A nanobody against an OST-HTH/LOTUS domain-containing protein

Our starting design was a 118-residue nanobody, seated with all three CDR loops against an OST-HTH/LOTUS domain-containing protein from Sphingomonadales. Every structure and binding outcome here was computed, and none was measured in an experiment.

The target, possibly one domain of the full protein: PASPPTAAAAAAAPAPAGTGAAVDPEVVRLLIDAYDEAKRDERGFVALGPVGQRVGNRSSFDVRNYGFKRLSDLVAAIPNFTTEVREGGQTWIKRIR

The starting binder: QVQLVESGGGLVQPGGSLRLSCVDSRSIFSRYITNWYRQAPGKERELVAALSFAGITMYADSVKGRFTISRDNAKNTVYLQMRDLKPEDTAVYYCNLRRPTGEGPSPWGQGTQVTVSS

Folding the sequences together gives this model.
């Protein structure tokens, strides 16, 4: 998978468009809580859609405040989860411990 | 495939500082999430700090405010700056890379020992 990359400037990418701010730890907690409340499959994955709905229903969370267009992009950019795209283009997430 | 070398550990008194280094011979930090884990005797390996390709950091609660992860692209090195070290920080520290999409992480290396003792 990893080809030799061209070395980038410090902090490989500057802050994502929109803010430049690090993702708020509270957002990470909300995602973890929503993940923990959802039913995981046999491999520990949860569909991202229901996770996102839980976070949105319980907070004023908006991925664009952190420079992302989609929740899946934000989740892929934080180190707390791994992602998997399944049949139908649906993103599933699993918590990294 | 990926070869990471940890260094910078040692014996330090409580309240002291150390800076750990993680060097990647293949210069791929910009495409991966770089993690620092630690493992104390008889305990499971735990995630201490991480730095994503987008520059987003994460820290375990036990080290927040004391540890800082950073990257120096010119040296192909990720650092873990540890300050205000405590006896409970004693462990072997490992760096590891993974992709955000769940593809396999790098093999674990030898790690670097950090011992905090008077």
């Amino acid at each position: 998978p990893a080809s030799p990359p061209t070395a980038a400037a410090a902090a490989a990418a500057p802050a994502p468009a929109g803010t430049g701010a690090a993702v708020d730890p509270e957002v990470v907690r909300l995602l973890i809580d929503a993940y923990d409340e959802a039913k995981r499959d046999e491999r520990g994955f949860v569909a991202l859609g229901p996770v996102g709905q839980r976070v949105g229903n319980r907070s004023s969370f908006d991925v664009r405040n952190y420079g992302f267009k989609r929740l899946s992009d934000l989740v892929a950019a934080i180190p707390n989860f791994t992602t998997e795209v399944r049949e139908g283009g649906q993103t599933w997430i699993k918590r990294i411990r | 495939q990926v070869q990471l070398v940890e260094s910078g550990g040692g014996l330090v008194q409580p309240g002291g500082s150390l800076r750990l280094s993680c060097v990647d011979s293949r210069s791929i930090f910009s495409r991966y999430i770089t993690n620092w884990y630690r493992q104390a005797p008889g305990k499971e390996r735990e995630l201490v700090a991480a730095l994503s390709f987008a520059g987003i950091t994460m820290y375990a609660d036990s080290v927040k405010g004391r540890f800082t992860i950073s990257r120096d692209n010119a040296k192909n090195t990720v650092y873990l700056q540890m300050r205000d070290l405590k006896p409970e920080d004693t462990a072997v520290y490992y760096c590891n890379l993974r992709r955000p999409t769940g593809e396999g992480p790098s093999p674990w290396g030898q790690g670097t020992q950090v011992t905090v003792s008077s």

Numbering runs sequentially along each chain, not by an antibody scheme. The binder's Ile33, Ala50 and Met58 gathered around Pro79 in a target loop, and Met58 also reached target Asn80. In CDR2, Ser52 hydrogen-bonded to the backbone of the target's helical Ala77, Phe53 rested against that alanine, and Ile56 lay on target Val23 and Ile78.

In CDR3, Arg98 hydrogen-bonded to the backbone of target Pro79 and leaned on target Ile96. Binder Pro100 touched target Ala76, while its backbone and that of binder Gly102 formed hydrogen bonds with the target strand carrying Thr82 and Thr83.

Each candidate made one or two swaps in the best binder so far, the working design, and was compared with it.

Candidate 1. Introducing Ser30→Met and Met58→His lowered the binder's predicted affinity. Ser30 had no steady partner, whereas Met58 had covered target Pro79 and Asn80. A rigid, polar ring may have fitted there less well than flexible methionine, but the candidate could not be placed reliably, and neither swap was tested alone. The starting design stayed.

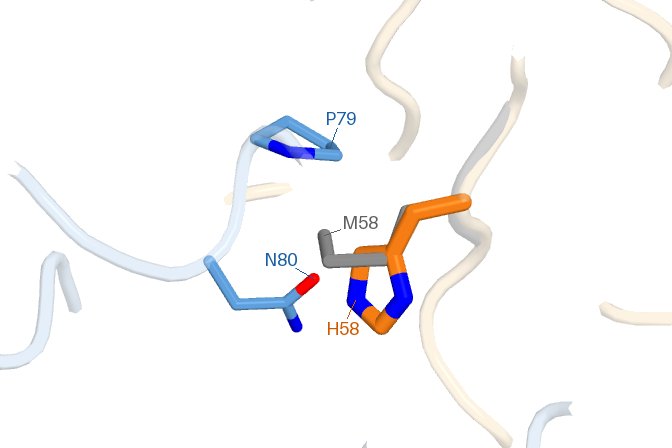
Met58→His is overlaid on the earlier pose near target Pro79 and Asn80, with the old side chain gray, the new one orange and target residues blue. Each close-up shows one of several predicted models, with close polar atoms joined by dashes; the description keeps to bonds found in a majority of the models.

Candidate 2. In the model, Ile56→His with Gly102→Ser appeared to leave binding about the same. The pose shifted, and position 56 traded target Val23 and Ile78 for Gly20, Ala21 and Phe68. Ser102 kept the backbone hydrogen bond to target Thr82. Binder Glu103 gained a salt bridge to target Arg43 and contact with Phe45, but also approached the target's negatively charged Glu84. Gains and costs may have cancelled, and neither swap was kept.

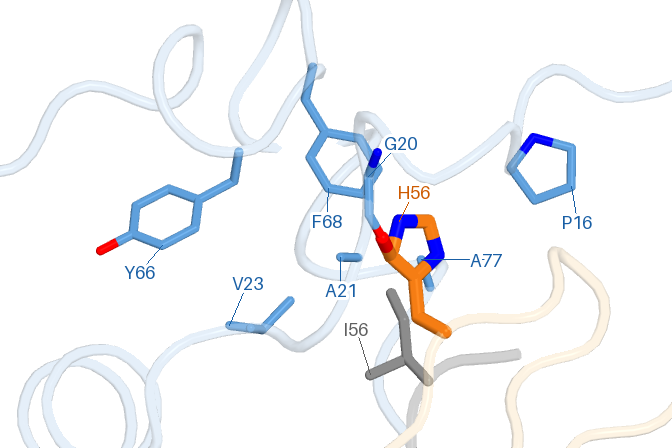
Ile56→His is shown with target Gly20, Ala21, Val23 and Phe68.

Candidate 3. Now, when it came to Ile33→Tyr, predicted binding got worse. This CDR1 isoleucine had sat against the ring of target Pro79, and with tyrosine no dependable pose emerged. The larger side chain probably crowded a spot shared with binder Ala50 and Met58. Ile33 remained.

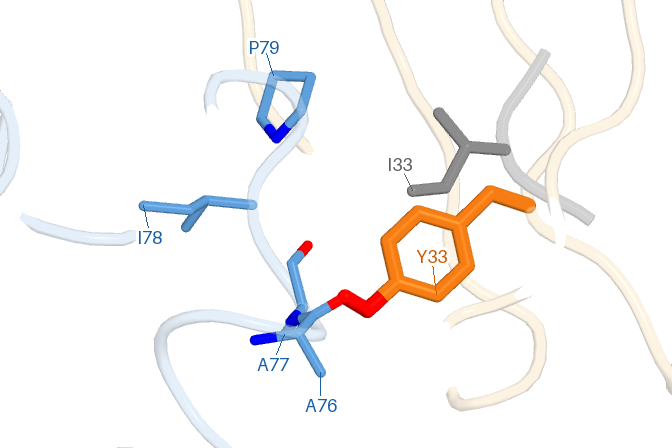
Ile33→Tyr appears beside target Ala76 through Pro79.

Candidate 4. Once edited by Phe53→Tyr and Pro105→Leu, the binder was expected to bind more strongly. Tyr53 lay on target Ala77 as phenylalanine had, and position 105 had no steady contact before or after. The new contacts came from binder Glu103, which formed salt bridges with target Arg43 and Lys94 and rested on target Phe45. Removing a proline may have let CDR3 settle differently, though the credit could not be divided. Both swaps entered the working design.

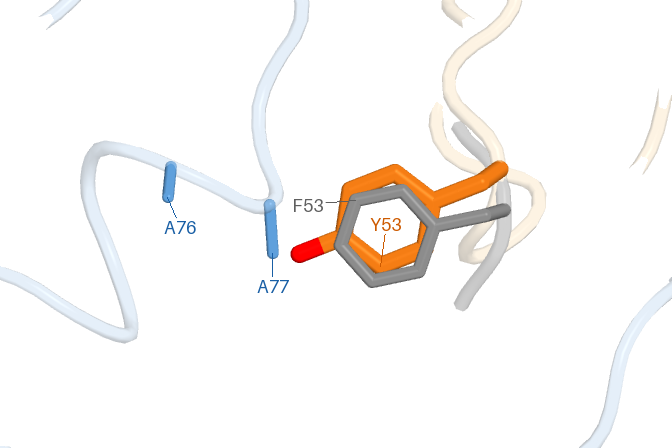
Phe53→Tyr is shown with target Ala76 and Ala77.

Candidate 5. The pair Thr34→Gln and Tyr53→Phe was worth a look, because it hardly moved predicted binding. Neither residue at 34 engaged the target steadily. In a shifted pose, Phe53 covered target Ala76 as well as Ala77, suggesting that a ring without the hydroxyl could serve at this stage. The working design kept Thr34 and Tyr53.

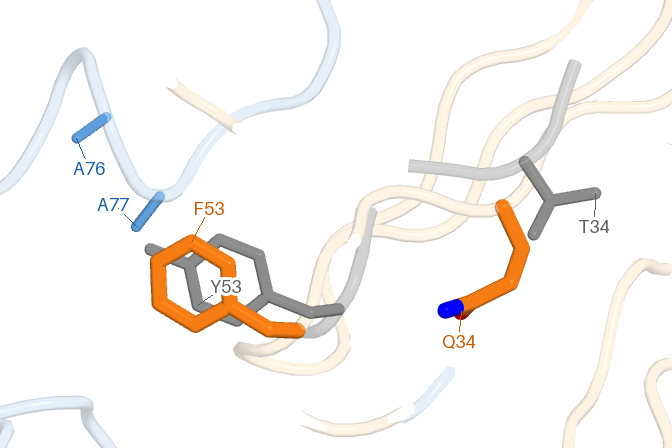
Tyr53→Phe and Thr34→Gln are drawn with target Ala76 and Ala77.

Candidate 6. Introducing Ile56→Pro raised the computed affinity. Isoleucine had touched target Val23, Ala77, Ile78 and Pro79. Proline kept only Ile78, while nearby binder Ala54 came to rest on target Ala77. Proline restricts the backbone, so a favorable CDR2 shape may have outweighed the lost packing. Pro56 was carried forward.

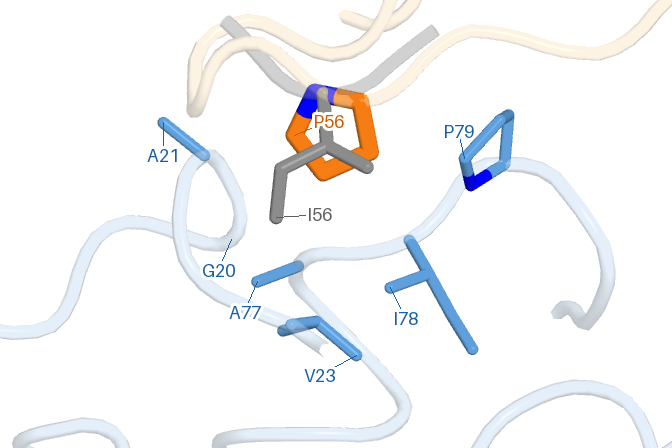
Ile56→Pro appears with target Val23, Ala77, Ile78 and Pro79.

Candidate 7. In the model, Pro56→Ile with Gly104→Leu appeared to make a better binder. The pose moved, and Ile56 regained target Val23, Ala77 and Pro79. Binder Ser52 settled against target Ala77, and Tyr53 hydrogen-bonded to the target backbone at Ala76 and Ala77. Meanwhile, binder Ile33, Leu47 and Ala54 lost their packing against target Pro79, Arg97 and Ala77, respectively. Both swaps were kept. Notice that this sequence differed from candidate 4 only by Leu104, which had no steady target contact, so the leucine presumably helped indirectly, perhaps by restraining CDR3.

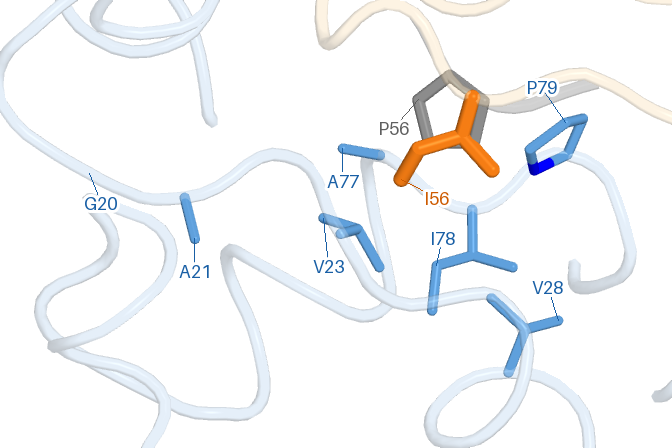
Pro56→Ile is shown with target Val23, Ala77, Ile78 and Pro79.

Candidate 8. As for Tyr53→Phe with Pro100→Ala, modelled binding got worse. In a shifted pose, Phe53 lay on target Ala76 and Ala77 but lost the hydrogen bonds to their backbone, along with contact to target Ala13. Ala100 preserved proline's contacts with target Ala76 and Thr83. The missing hydroxyl or a looser CDR3 could have been responsible, and both swaps were dropped.

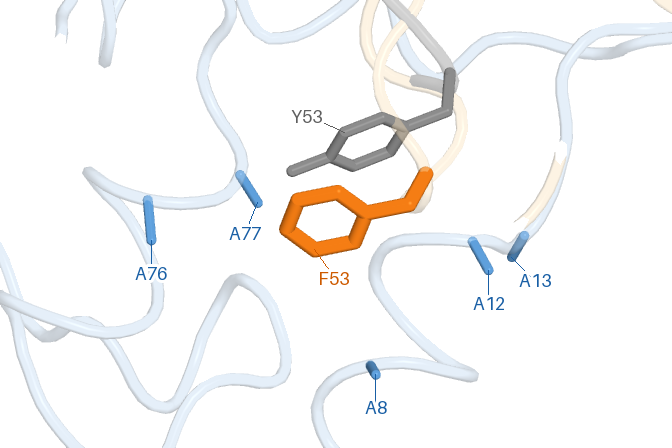
Tyr53→Phe is drawn with target Ala13, Ala76 and Ala77.

Candidate 9. With Tyr32→Phe, the binder was predicted to bind about as strongly as before. The pose shifted, but neither ring made lasting contact with the target, so this CDR1 hydroxyl seemed dispensable. The working design retained Tyr32.

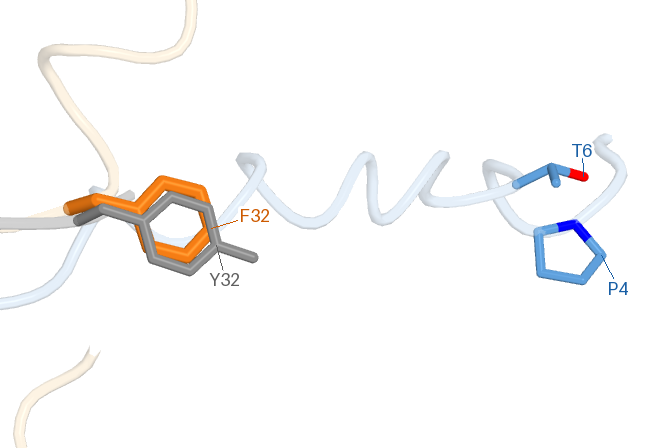
Tyr32→Phe appears with target Pro4 and Thr6.

Candidate 10. Ser52→Glu with Tyr53→His deserved a look, because it severely impaired predicted binding. Ser52 had fitted against target Ala77 and Pro79, and both original residues had hydrogen-bonded to the target's helical backbone. The candidate had no reliable pose. Glutamate is longer and, when charged, cannot donate a hydrogen bond as serine does, while histidine lacks tyrosine's reach. Either could have mattered, and neither was kept.

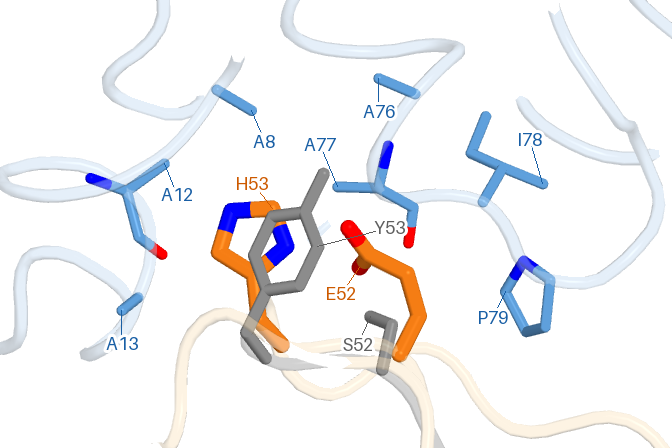
Ser52→Glu and Tyr53→His are overlaid on the earlier pose near target Ala76, Ala77 and Pro79.

Candidate 11. Introducing Tyr53→Leu and Ile56→Arg sharply lowered predicted affinity and left the binder's placement uncertain. Leucine removed the ring and hydroxyl that had met the target helix. Arginine brought a charge to where isoleucine had faced the target's nonpolar Val23, Ile78 and Pro79, plausibly a costly place to bury one. The effects were not separated, and both swaps were discarded.

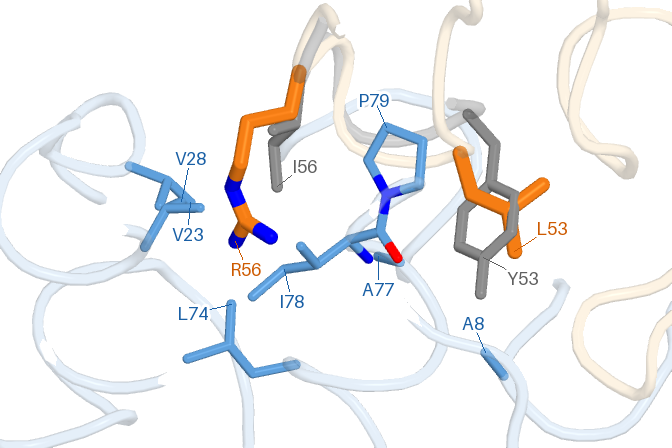
Tyr53→Leu and Ile56→Arg are overlaid on the earlier pose near target Val23, Ala77 and Ile78.

Candidate 12. In the model, Arg31→Asn with Ile33→Pro appeared to leave the binder far worse at binding. Arg31 had only grazed target Ala13, and Ile33 by now just brushed target Ala76 and Pro79. Such light contacts did not explain the loss, and no trustworthy pose remained. One or both swaps may have distorted CDR1, and neither was adopted.

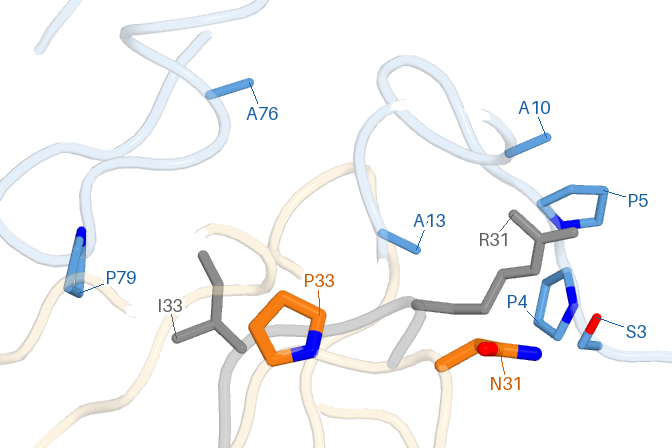
Arg31→Asn and Ile33→Pro are overlaid on the earlier pose near target Ala13, Ala76 and Pro79.

Candidate 13. When it came to Ile56→Met with Met58→Ser, computed binding got much worse. The original pair had covered target Val23 and the stretch from Ala77 to Asn80, while the new pair gave no convincing pose. Serine was probably too short and polar to replace methionine, and Met56 lacked isoleucine's branched shape, so either may have weakened this patch. The working design stood.

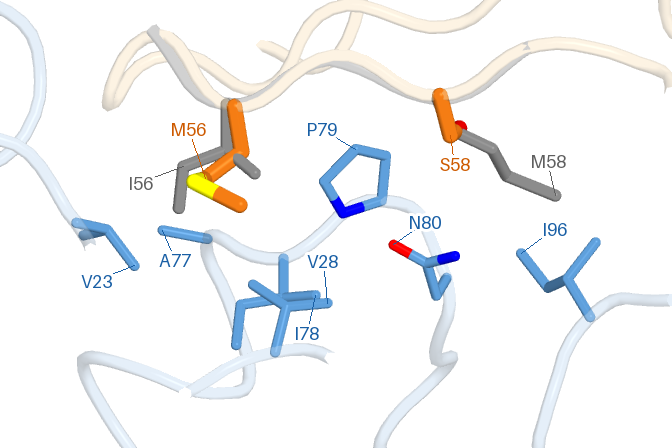
Ile56→Met and Met58→Ser are overlaid on the earlier pose near target Val23, Ile78, Pro79 and Asn80.

Candidate 14. Edited by Tyr32→Phe and Arg99→Ser, the binder was expected to bind far less strongly. Neither original residue had a steady target partner, and the candidate could not be placed with confidence, so contacts offered no explanation. Since Tyr32→Phe alone had been tolerated, suspicion fell on losing Arg99, which may have supported the shape of CDR3. Both swaps were set aside.

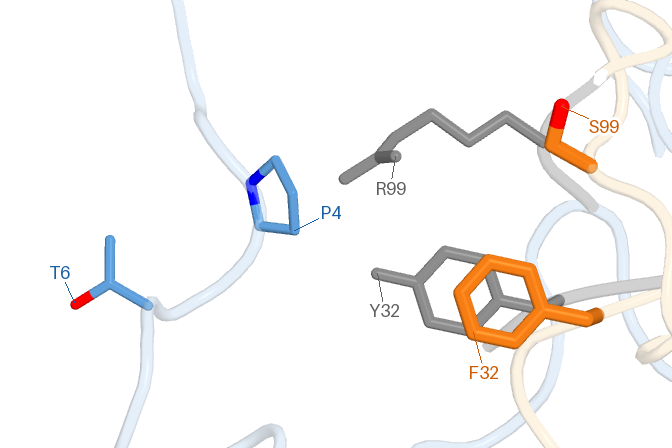
Tyr32→Phe and Arg99→Ser are shown with target Pro4 and Thr6.

Candidate 15. Arg31→Phe was worth a look, because it greatly weakened modelled binding. Arginine's faint touch on target Ala13 could hardly account for that, and phenylalanine yielded no settled pose. Arginine's charge or its influence on CDR1 may have mattered, which would also fit candidate 12. Arg31 stayed.

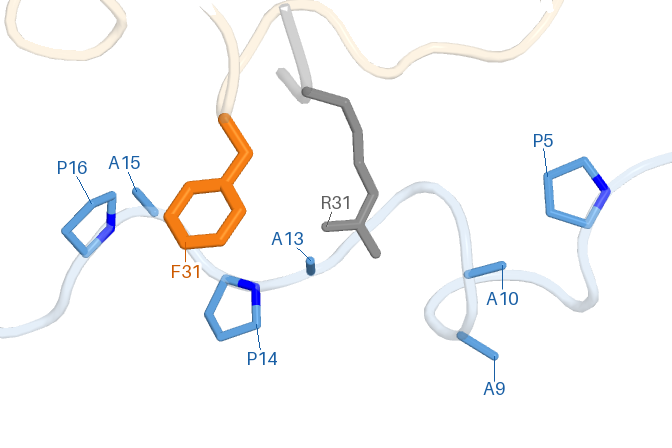
Arg31→Phe appears with target Ala13 through Pro16.

Candidate 16. Introducing Ser52→Tyr and Thr101→Asp lowered predicted affinity steeply, leaving no dependable pose. Tyrosine may have been too bulky for serine's place against target Ala77 and Pro79, much as glutamate may have been. However, aspartate also added a charge where Thr101 had skimmed target Thr82 and Thr83, so the cause remained open. Neither swap went forward.

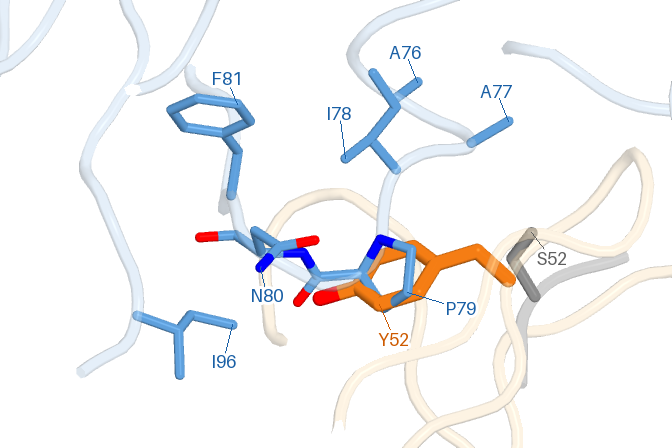
Ser52→Tyr is overlaid on the earlier pose near target Ala77, Ile78 and Pro79.

Candidate 17. In the model, Tyr32→Phe with Met58→Asp appeared to make a far poorer binder, with no credible placement. Given that Tyr32→Phe alone had changed little, aspartate was the likelier cause. A short, charged side chain would be ill suited to covering target Pro79 and Asn80 as methionine had, a reading consistent with the histidine and serine candidates. The working design was unchanged.

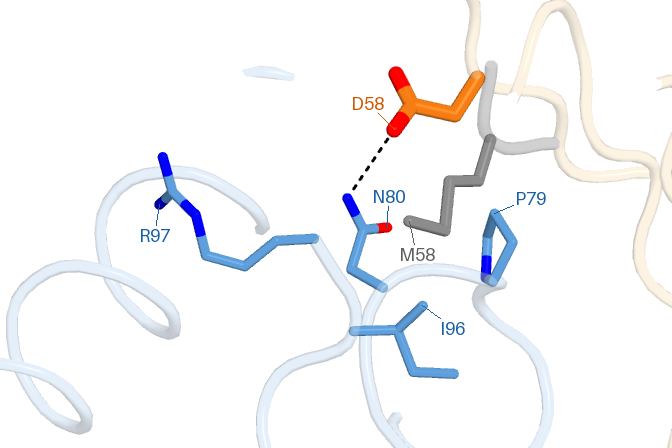
Met58→Asp is drawn with target Pro79, Asn80, Ile96 and Arg97.

Candidate 18. Now, with Tyr53→Trp and Gly55→His, predicted binding got better. In a shifted pose, Trp53 gave up tyrosine's hydrogen bonds and its contact with target Ala13, and spread over target Pro16, Ala76 and Ala77. Binder Ile33 also returned to target Pro79. The broad indole may have suited this nonpolar surface, although His55, which had no steady target contact, could have helped by reshaping CDR2. Both swaps joined the working design.

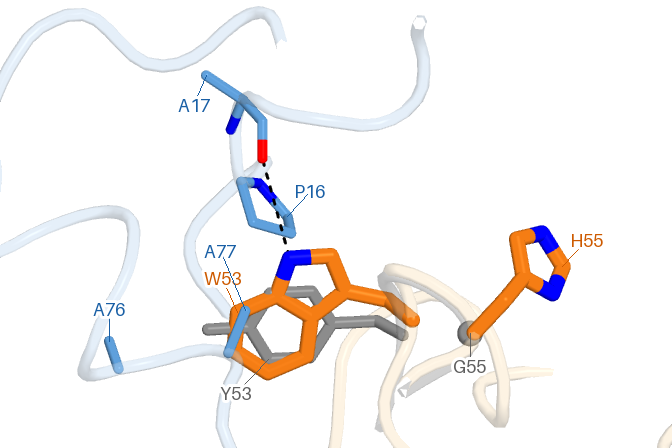
Tyr53→Trp and Gly55→His are shown near target Pro16, Ala76 and Ala77, with the old binder overlaid on the new pose.

Candidate 19. Given Thr101→Gln, the binder was expected to bind about as strongly. The pose moved, but glutamine, like threonine, only brushed target Thr82 and Thr83, so its extra length apparently found nothing useful. Thr101 was retained.

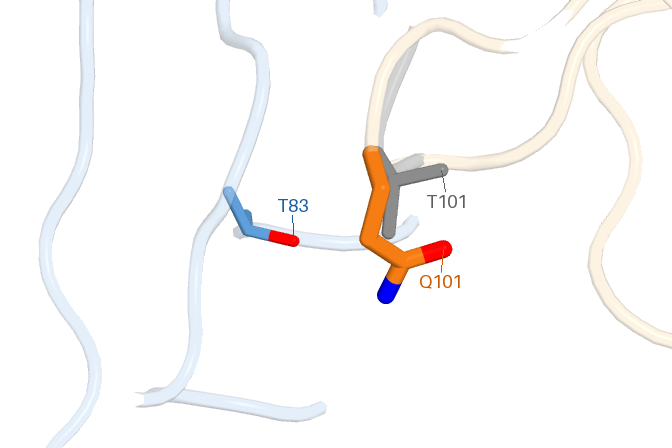
Thr101→Gln appears beside target Thr83.

The best design overall was candidate 18, with a confidently modelled interface and far better predicted binding than the start. It carried Phe53→Trp, Gly55→His, Gly104→Leu and Pro105→Leu.

Its sequence: QVQLVESGGGLVQPGGSLRLSCVDSRSIFSRYITNWYRQAPGKERELVAALSWAHITMYADSVKGRFTISRDNAKNTVYLQMRDLKPEDTAVYYCNLRRPTGELLSPWGQGTQVTVSS

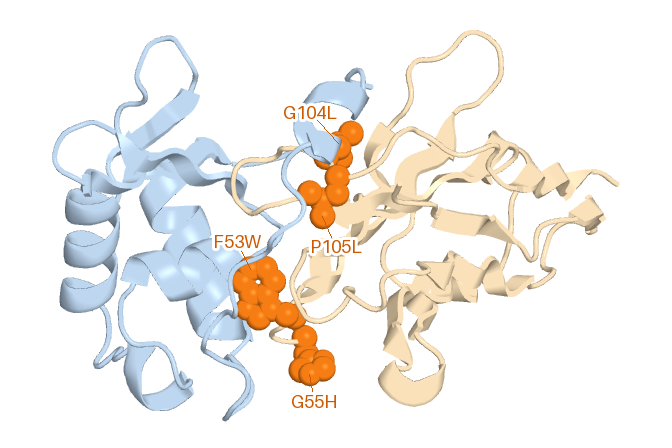
The whole final complex is shown with the target pale blue, the binder pale orange and side chains that differ from the start as orange spheres.

So what did this target want? The predictions favored nonpolar cover around its Pro79, supplied by binder Ile33, Ala50, Ile56 and Met58, though proline also served at 56. They favored a small hydrogen-bonding serine at binder position 52 and a large aromatic at 53, over target Ala76 and Ala77. In CDR3, the best model had Arg98 hydrogen-bonding to the target backbone at Pro79 and Phe81, and Pro100 pairing backbone to backbone with target Thr83, although neither binder residue was tested alone.

The predictions disfavored tyrosine at binder position 33 and, on evidence from paired swaps, proline at 33, larger residues at 52, histidine or leucine at 53, arginine at 56, and polar or charged residues at 58. They also favored leucine at 104 and keeping Arg31 and probably Arg99, so binder loop residues with little or no target contact could not be assumed free to change.